# Tuning a nanobody against thioredoxin

The target is a thioredoxin from the Terrabacteria group: MSAAVSDYTDAGFDQDVLKASGTVLVDFWAPWCGPCRLMVPLMDWAAETYAGRLQVGKLEVDGNPATRDAYQVQGIPTLILFRDGAEIARHEGAIARPQLQAFLDAHL

The starting nanobody, numbered sequentially along its chain, is: EVQLVESGGGLVQPGRSLTLSCAASGFTSGIIAMGWYRQAPGKQRELVAAISDDGTYYADSVKGRFTISRDNAKNSIYLQMNSLRPEDTALYYCAALDVVENKMYWGQGTQVTVSS

Backbone model:
Amino acid sequence: MSAAVSDYTDAGFDQDVLKASGTVLVDFWAPWCGPCRLMVPLMDWAAETYAGRLQVGKLEVDGNPATRDAYQVQGIPTLILFRDGAEIARHEGAIARPQLQAFLDAHL
Amino acid sequence: EVQLVESGGGLVQPGRSLTLSCAASGFTSGIIAMGWYRQAPGKQRELVAAISDDGTYYADSVKGRFTISRDNAKNSIYLQMNSLRPEDTALYYCAALDVVENKMYWGQGTQVTVSS
């Protein structure tokens, strides 16, 4: 787990994500999700590469069902971008670095 | 079709080392990451280490003792396991993530048993 990637929870989501200044990428995951775990180096890459322009964190969906359900996350991994208290984009499923870079660059 | 074949498992004494190998065939450009999982009897399968073009990941329980590496010319990954402990005893699986097909490929597993 990278120190640059935050852990978000139901209790803190409003303050840490919705009321955050700037843009936040949230990685919805679970320990039982094989693809989610293999994407950890990519999430670390994003947090470091976009430092100063993007905050990156993850939310474990079984322990945080309120947020999972509020954003209708039905499959994992799912990546959601938030800005100004709202979802602005999402990608469902695993993603390669060029696709993630394009996804982030389109919104930053 | 992607096929993953593990080798290098065995019975070793605590404190000793093993190297696991995983050879991939049918590898496609959609494979972005590979890794080693393990499953001990009565436990859930857990990710031990992962490697991709973006870096590496290690479970906390193996950091400093295990090293994952990749040889792209041979489409293979390796797990160097040092300072083995009885709790490392498990069936070790090679896995690959394909983002085009959106699925995981799994090997058959290789048994590692650490016992005095």

Every structure and every change in binding described here is a computed prediction, not a measurement.

## CDR2 and the neighbouring loops

The first mutant is D53L+G55L. In the starting binder's CDR2, D53 grazes target R97 and G55 grazes target P41. How would you characterise the binding outcome?

Predicted binding is impaired, and the starting design remains the running best. The mutant has no reliable placement on the target, so contacts cannot explain the loss. Aspartate and glycine often support tight turns, and two leucines may distort this one.

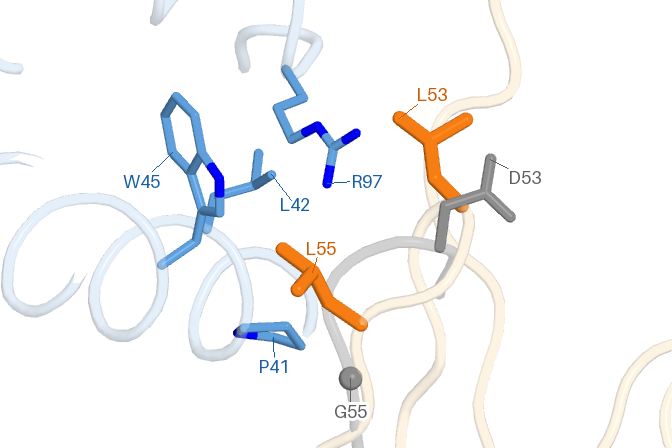
D53L+G55L beside target P41, L42, W45 and R97, with old side chains gray, new ones orange and target residues blue. Dashes in these pictures mark polar contacts in a single prediction; some don't hold up in repeat predictions, and the text doesn't count them.

Next comes D54E+V99G. Binder D54 rests against target P41 and L42 and forms a salt bridge with R97, while V99 in CDR3 lies against target A94 and I95. Good idea or bad idea for binding?

Good idea: predicted affinity rises, and this mutant becomes the running best. E54 keeps the aspartate's contacts and, being one methylene longer, also reaches target W45. G99 only brushes the valine's former partners, but binder N102 gains a hydrogen bond to the backbone of target A94. The longer acid, a more flexible CDR3 or both may be responsible.

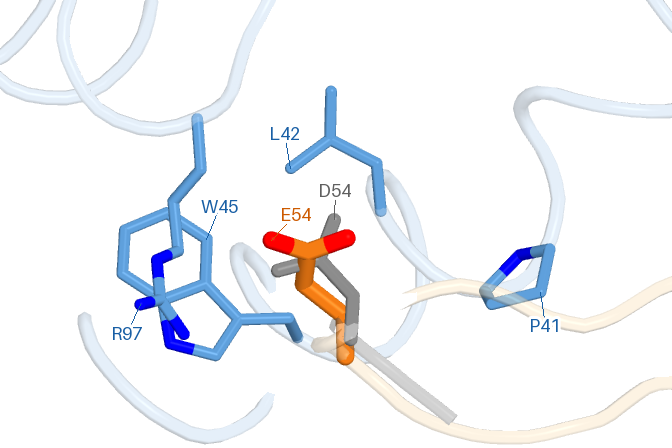
D54E with target P41, L42, W45 and R97.

I32N+S52Y replaces binder I32 in CDR1, which leans on target A96, and S52 in CDR2, which skims target P41. What verdict would you give it?

Strongly unfavourable; predicted binding falls far below the running best, and no dependable complex emerges. Asparagine may forfeit a hydrophobic contact, or tyrosine may crowd the target helix around P41.

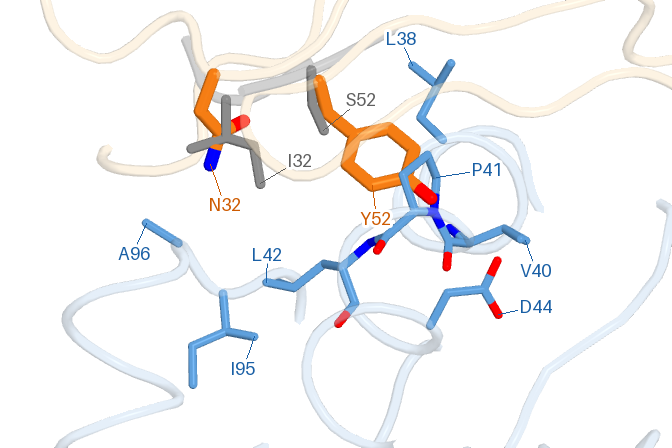
I32N+S52Y laid onto the earlier pose, near target L38, P41, I95 and A96.

In the running best, E54 meets target P41, L42, W45 and R97, and G99 sits at the edge of target A94 and I95. Does E54D+G99I hurt or help binding?

It hurts, by prediction, and is set aside. D54 keeps the salt bridge but no longer reaches target W45. I99 settles against target A94 and A96, yet binder N102 loses its hydrogen bond and binder Y37 loses its packing against target L38. This near reversal of D54E+V99G suggests that added packing at 99 does not repay those losses.

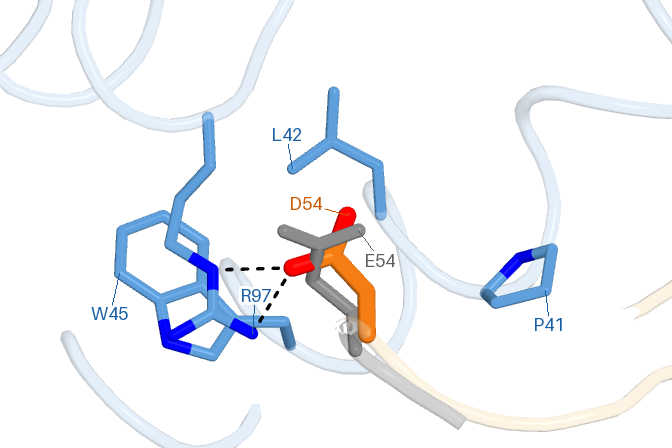
E54D with target P41, L42, W45 and R97.

## Around target L38 and the A94 loop

Binder A33 in CDR1 sits against target L38, and binder S52 lies just within reach of target P41. How would you describe binding after A33F+S52D?

It is predicted to be severely impaired, with no convincing binding mode. The ring may fit poorly, or the new carboxylate may be costly beside a nonpolar patch. The pair does not separate these possibilities.

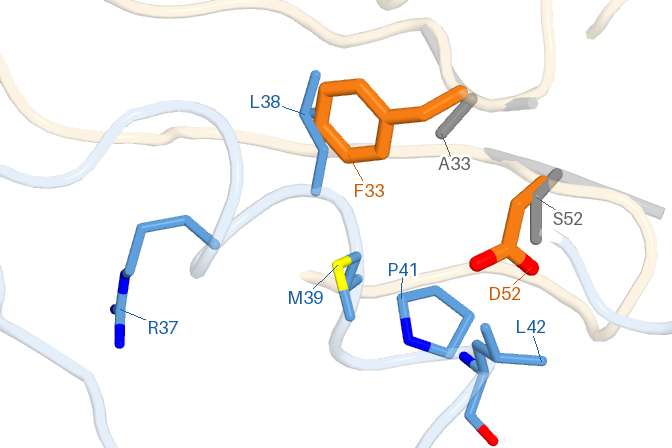
A33F+S52D laid onto the earlier pose, near target R37, L38 and P41.

I32Y+N102F changes the binder's contact with target A96, along with the CDR3 asparagine that touches target G93 and hydrogen-bonds to the A94 backbone. Is that a good idea or a bad one?

A bad one; modelled binding drops sharply and the binder's position becomes uncertain. A phenylalanine side chain cannot form that hydrogen bond, a plausible cost, though the bulk of Y32 could matter too.

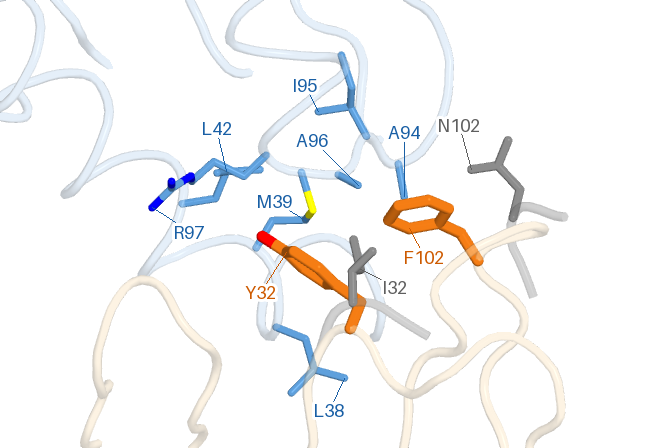
I32Y+N102F near target L38, A94, I95 and A96.

In CDR3, binder L97 nestles among target P35, L38 and A94, while G99 hardly meets target A94 and I95. What is your verdict on L97I+G99V?

Unfavourable; computed binding goes down a long way, leaving no trustworthy contacts to inspect. Both new residues branch close to the backbone, which may restrict the loop's shape. Isoleucine also distributes its bulk differently from leucine, despite having the same atoms.

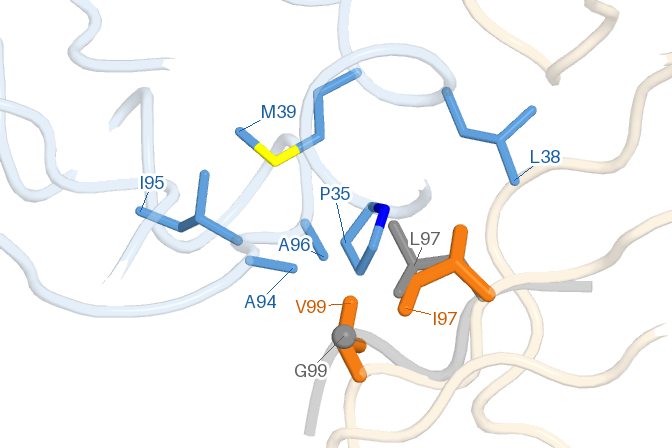
L97I+G99V near target P35, L38, A94 and I95.

E54L+G99L puts leucines in place of the binder's salt bridge partner for target R97 and its glycine beside target A94 and I95. Does it help or hurt?

It is predicted to hurt badly, and the complex is poorly defined. Leucine could suit the nonpolar surface of target P41 and L42, but it cannot pair with arginine, so the missing charge is a reasonable suspect.

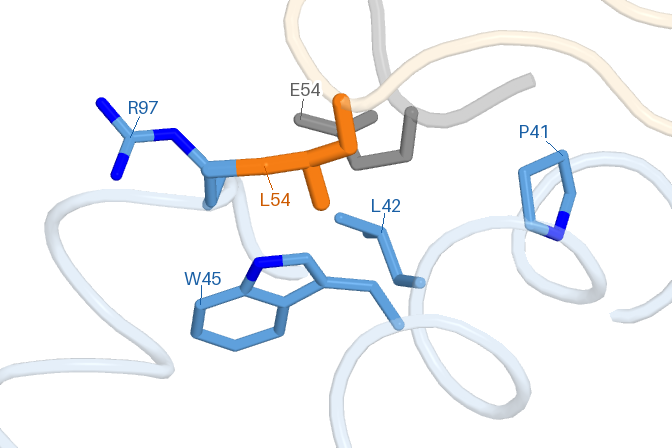
E54L with target P41, L42, W45 and R97.

Within CDR2, binder A50 presses on target L38 and G55 makes glancing contact with target P41. What outcome would you expect from A50D+G55V?

Greatly impaired binding is predicted, without a settled pose. Aspartate at 50 may bury a charge against the leucine, and valine may resist a backbone shape that glycine adopts easily.

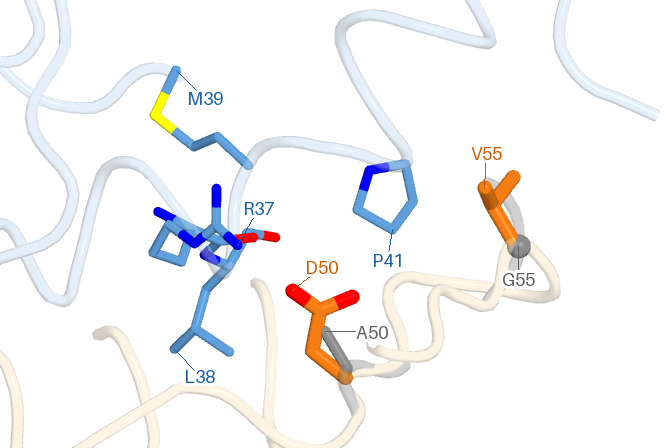
A50D+G55V laid onto the earlier pose, near target R37, L38, M39 and P41.

A33V+L97F enlarges two binder residues that touch target L38, with L97 also meeting target P35 and A94. Good move or bad move?

Bad move; predicted affinity falls steeply, and no clear arrangement of the two proteins emerges. Growing both side chains toward the same leucine may overcrowd it, although either swap alone could be responsible.

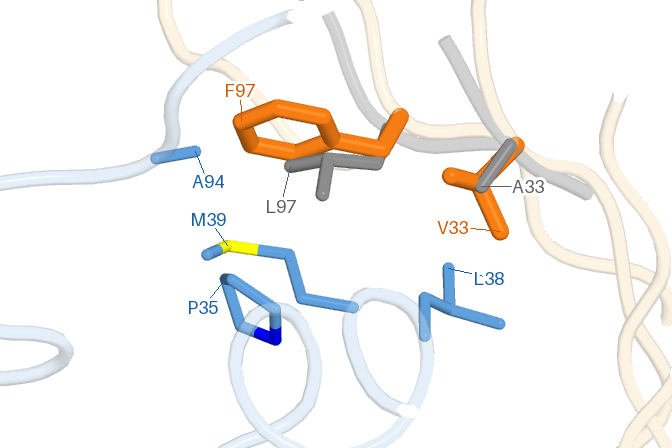
A33V+L97F laid onto the earlier pose, near target P35, L38, M39 and A94.

## The helical face and target R97

Binder M34 makes only faint contact with target L38, whereas binder E54 lies across target P41, L42 and W45 and pairs with R97. How would you judge M34I+E54M?

Very unfavourable in the prediction, which cannot place the binder reliably. Methionine offers length without glutamate's charge. Position 34 usually points into a nanobody's core, so isoleucine there might also disturb CDR1.

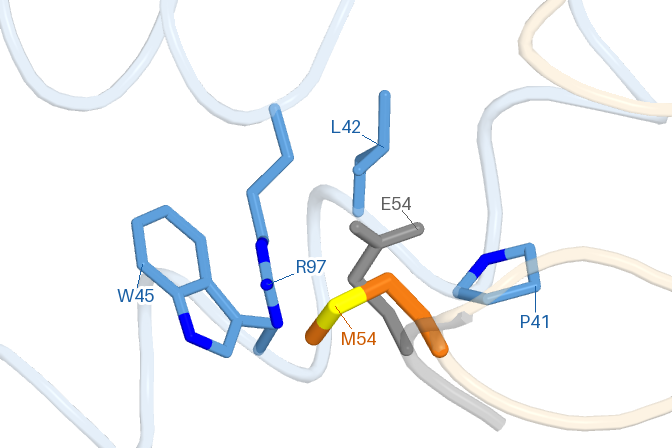
E54M with target P41, L42, W45 and R97.

A33I+E54W adds bulk at the binder's contacts with target L38 and with the patch around target R97. Would you say it hurts or helps?

It hurts, with a large predicted loss and no credible docked structure. Tryptophan gives up the salt bridge and may be too broad for that patch, while the effect of I33 cannot be isolated.

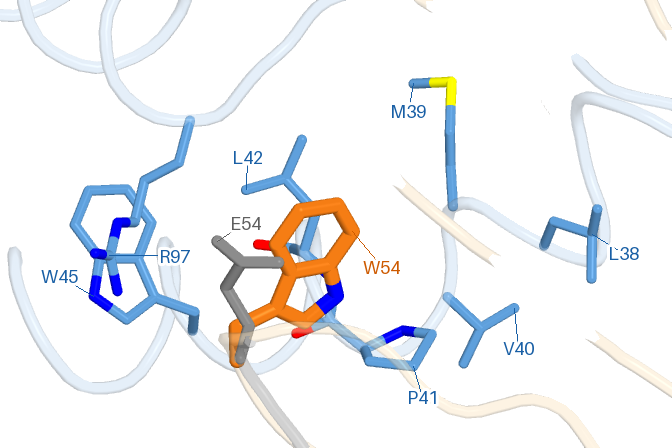
E54W laid onto the earlier pose, near target P41, L42, W45 and R97.

Binder I32 contacts target A96, and M104 in CDR3 covers target G34, P35 and L38. How would you characterise I32Y+M104W?

Modelled binding is heavily impaired, and the new contacts are unresolved. A rigid indole may fail to follow a surface that flexible methionine fits. Both mutants containing I32Y fare poorly, so that swap is also under suspicion.

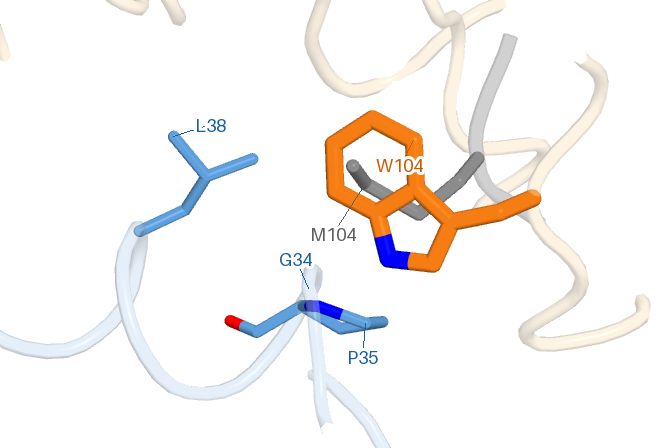
M104W with target G34, P35 and L38.

E54F+Y57W alters two CDR2 residues: the acid paired with target R97 and a tyrosine lying against target V40 and P41. Good idea or bad idea?

Bad idea; expected binding plunges, with no firm pose to examine. The larger aromatic surface does not appear to compensate for the lost ion pair, and W57 may have its own trouble fitting.

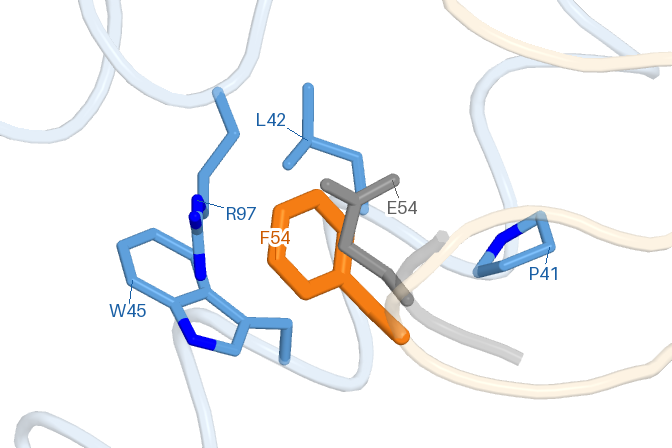
E54F with target P41, L42, W45 and R97.

E54Y+G99L again changes the binder's link to target R97 and its light contact with target A94 and I95. What verdict does it earn?

Unfavourable; predicted binding goes far down and the geometry is uncertain. Tyrosine can form hydrogen bonds but is normally uncharged, so it is probably a poor substitute for glutamate beside arginine.

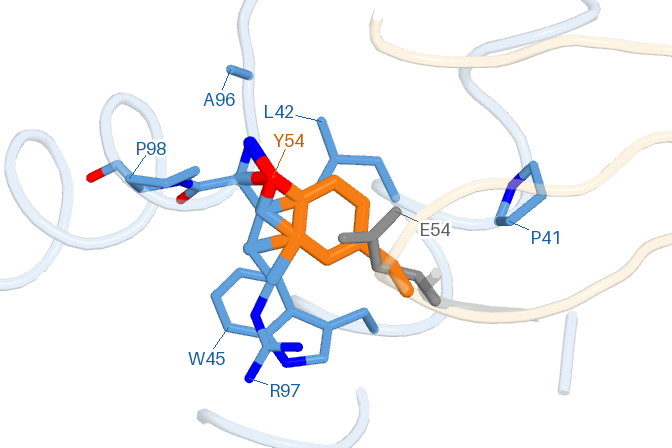
E54Y near target P41, L42, W45 and R97.

Binder S52 only skirts target P41, as binder G99 does target A94 and I95. Is S52D+G99D a help or a hindrance?

A major hindrance, according to the prediction, which yields no well-defined complex. Both swaps bring charge near nonpolar target residues. Even a lightly contacting position may penalise a carboxylate that sheds water without finding a partner.

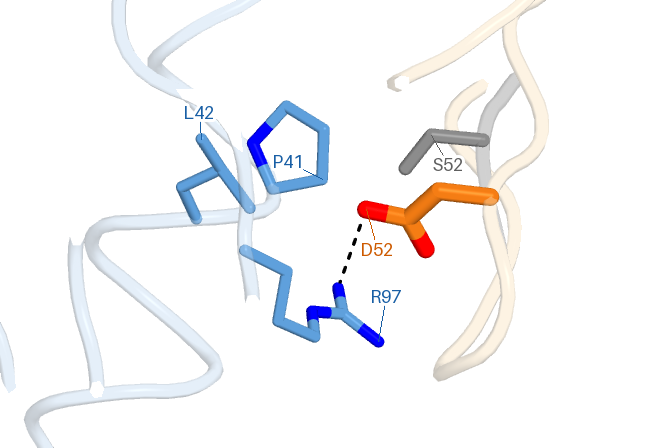
S52D with target P41, L42 and R97.

## CDR1 and its partner loops

A33F+E54V replaces the binder's alanine against target L38 and its glutamate against target P41, L42, W45 and R97. How does binding fare?

It is greatly impaired in the model, with no secure placement. Valine has neither the reach nor the charge of glutamate, which could account for the loss whatever F33 contributes.

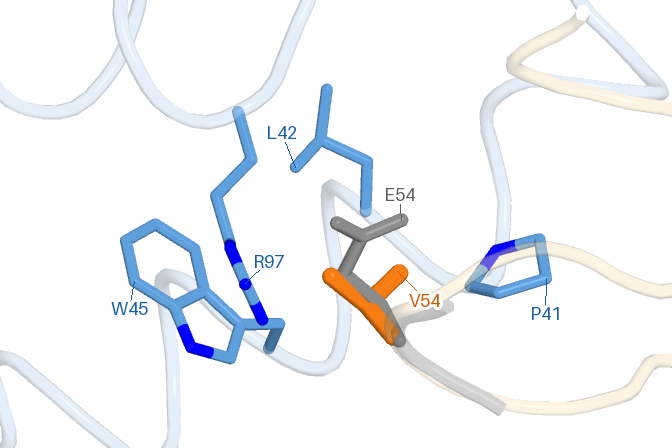
E54V laid onto the earlier pose, with target P41, L42, W45 and R97.

A33F+E54G makes the same swap opposite target L38 and removes the binder side chain that pairs with target R97. Is this a good or a bad idea?

Bad; predicted binding drops a great deal, again without a reliable structure. Glycine cannot overcrowd its site, so lost contacts or a looser CDR2 are likelier costs at 54. Every A33F mutant also carries a suspect second swap, leaving the ring's own effect unknown.

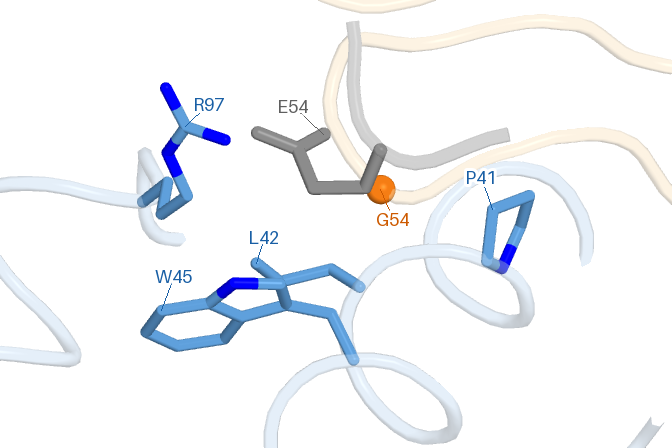
E54G laid onto the earlier pose, with target P41, L42, W45 and R97.

A33Y+G99L changes the binder's alanine against target L38 and its glycine at the fringe of target A94 and I95. What verdict would you give?

Strongly favourable; predicted binding goes far up, and this mutant becomes the running best. The pose shifts, with Y33 spreading over target G34, P35 and L38 while L99 just grazes target A96. Binder I32 gains packing against target A94, and binder S52 against target L38. In the framework, L47 moves from target R37 to G34, and Y37 loses both its hydrogen bond to the target G34 backbone and its packing against L38.

The broad contact made by Y33, with the E54 salt bridge retained, is the likeliest explanation. G99L also appears in two poorly ranked mutants, but both lack the acid at 54, so a contribution from L99 remains possible.

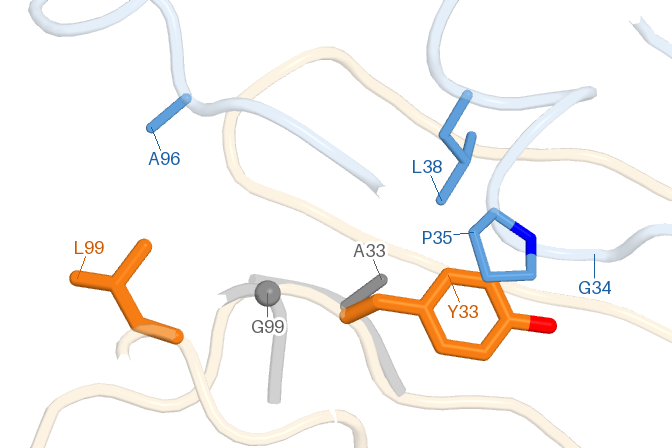
A33Y+G99L with target G34, P35, L38 and A96, the old binder laid onto the new pose.

## The whole interface

The best design overall carries A33Y+D54E+V99L relative to the start: EVQLVESGGGLVQPGRSLTLSCAASGFTSGIIYMGWYRQAPGKQRELVAAISDEGTYYADSVKGRFTISRDNAKNSIYLQMNSLRPEDTALYYCAALDLVENKMYWGQGTQVTVSS

It is predicted to bind far better than the starting nanobody, with moderate confidence in its modelled interface.

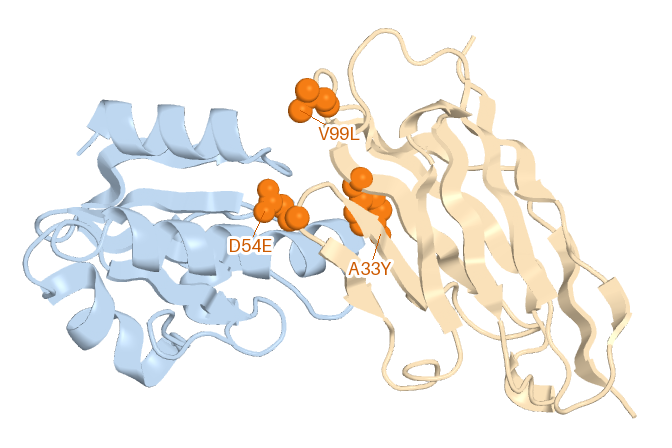
The final complex, with the target pale blue, the binder pale orange and the side chains changed by A33Y+D54E+V99L as orange spheres.

The predictions favour an acid at binder position 54 to pair with target R97, preferably glutamate, which also lies against target P41 and L42. Its contact with target W45 is absent from the final design and appears dispensable. Every mutant with an uncharged residue at 54 ranks far lower, although each carries another swap.

Over target G34, P35 and L38, they favour uncharged packing: tyrosine at binder position 33, supported by L47, L97, M104 and a small S52. Binder Y57 adds a hydrogen bond to target R37. Along the target loop from G93 to A96, they favour hydrophobic I32 and polar N102, which hydrogen-bonds to the A94 backbone. Position 99 makes little contact in either improved design.

The changes to avoid, as far as paired swaps can show, are removing the acid at 54, placing aspartate beside nonpolar target surface at 50, 52 or 99, replacing G55 with a bulky hydrophobe, and enlarging 32, 52, 57, 97, 102 or 104 with aromatic side chains. Bulk itself is not ruled out, since the modelled binder accommodates a ring at 33 in a shifted pose that keeps its salt bridge.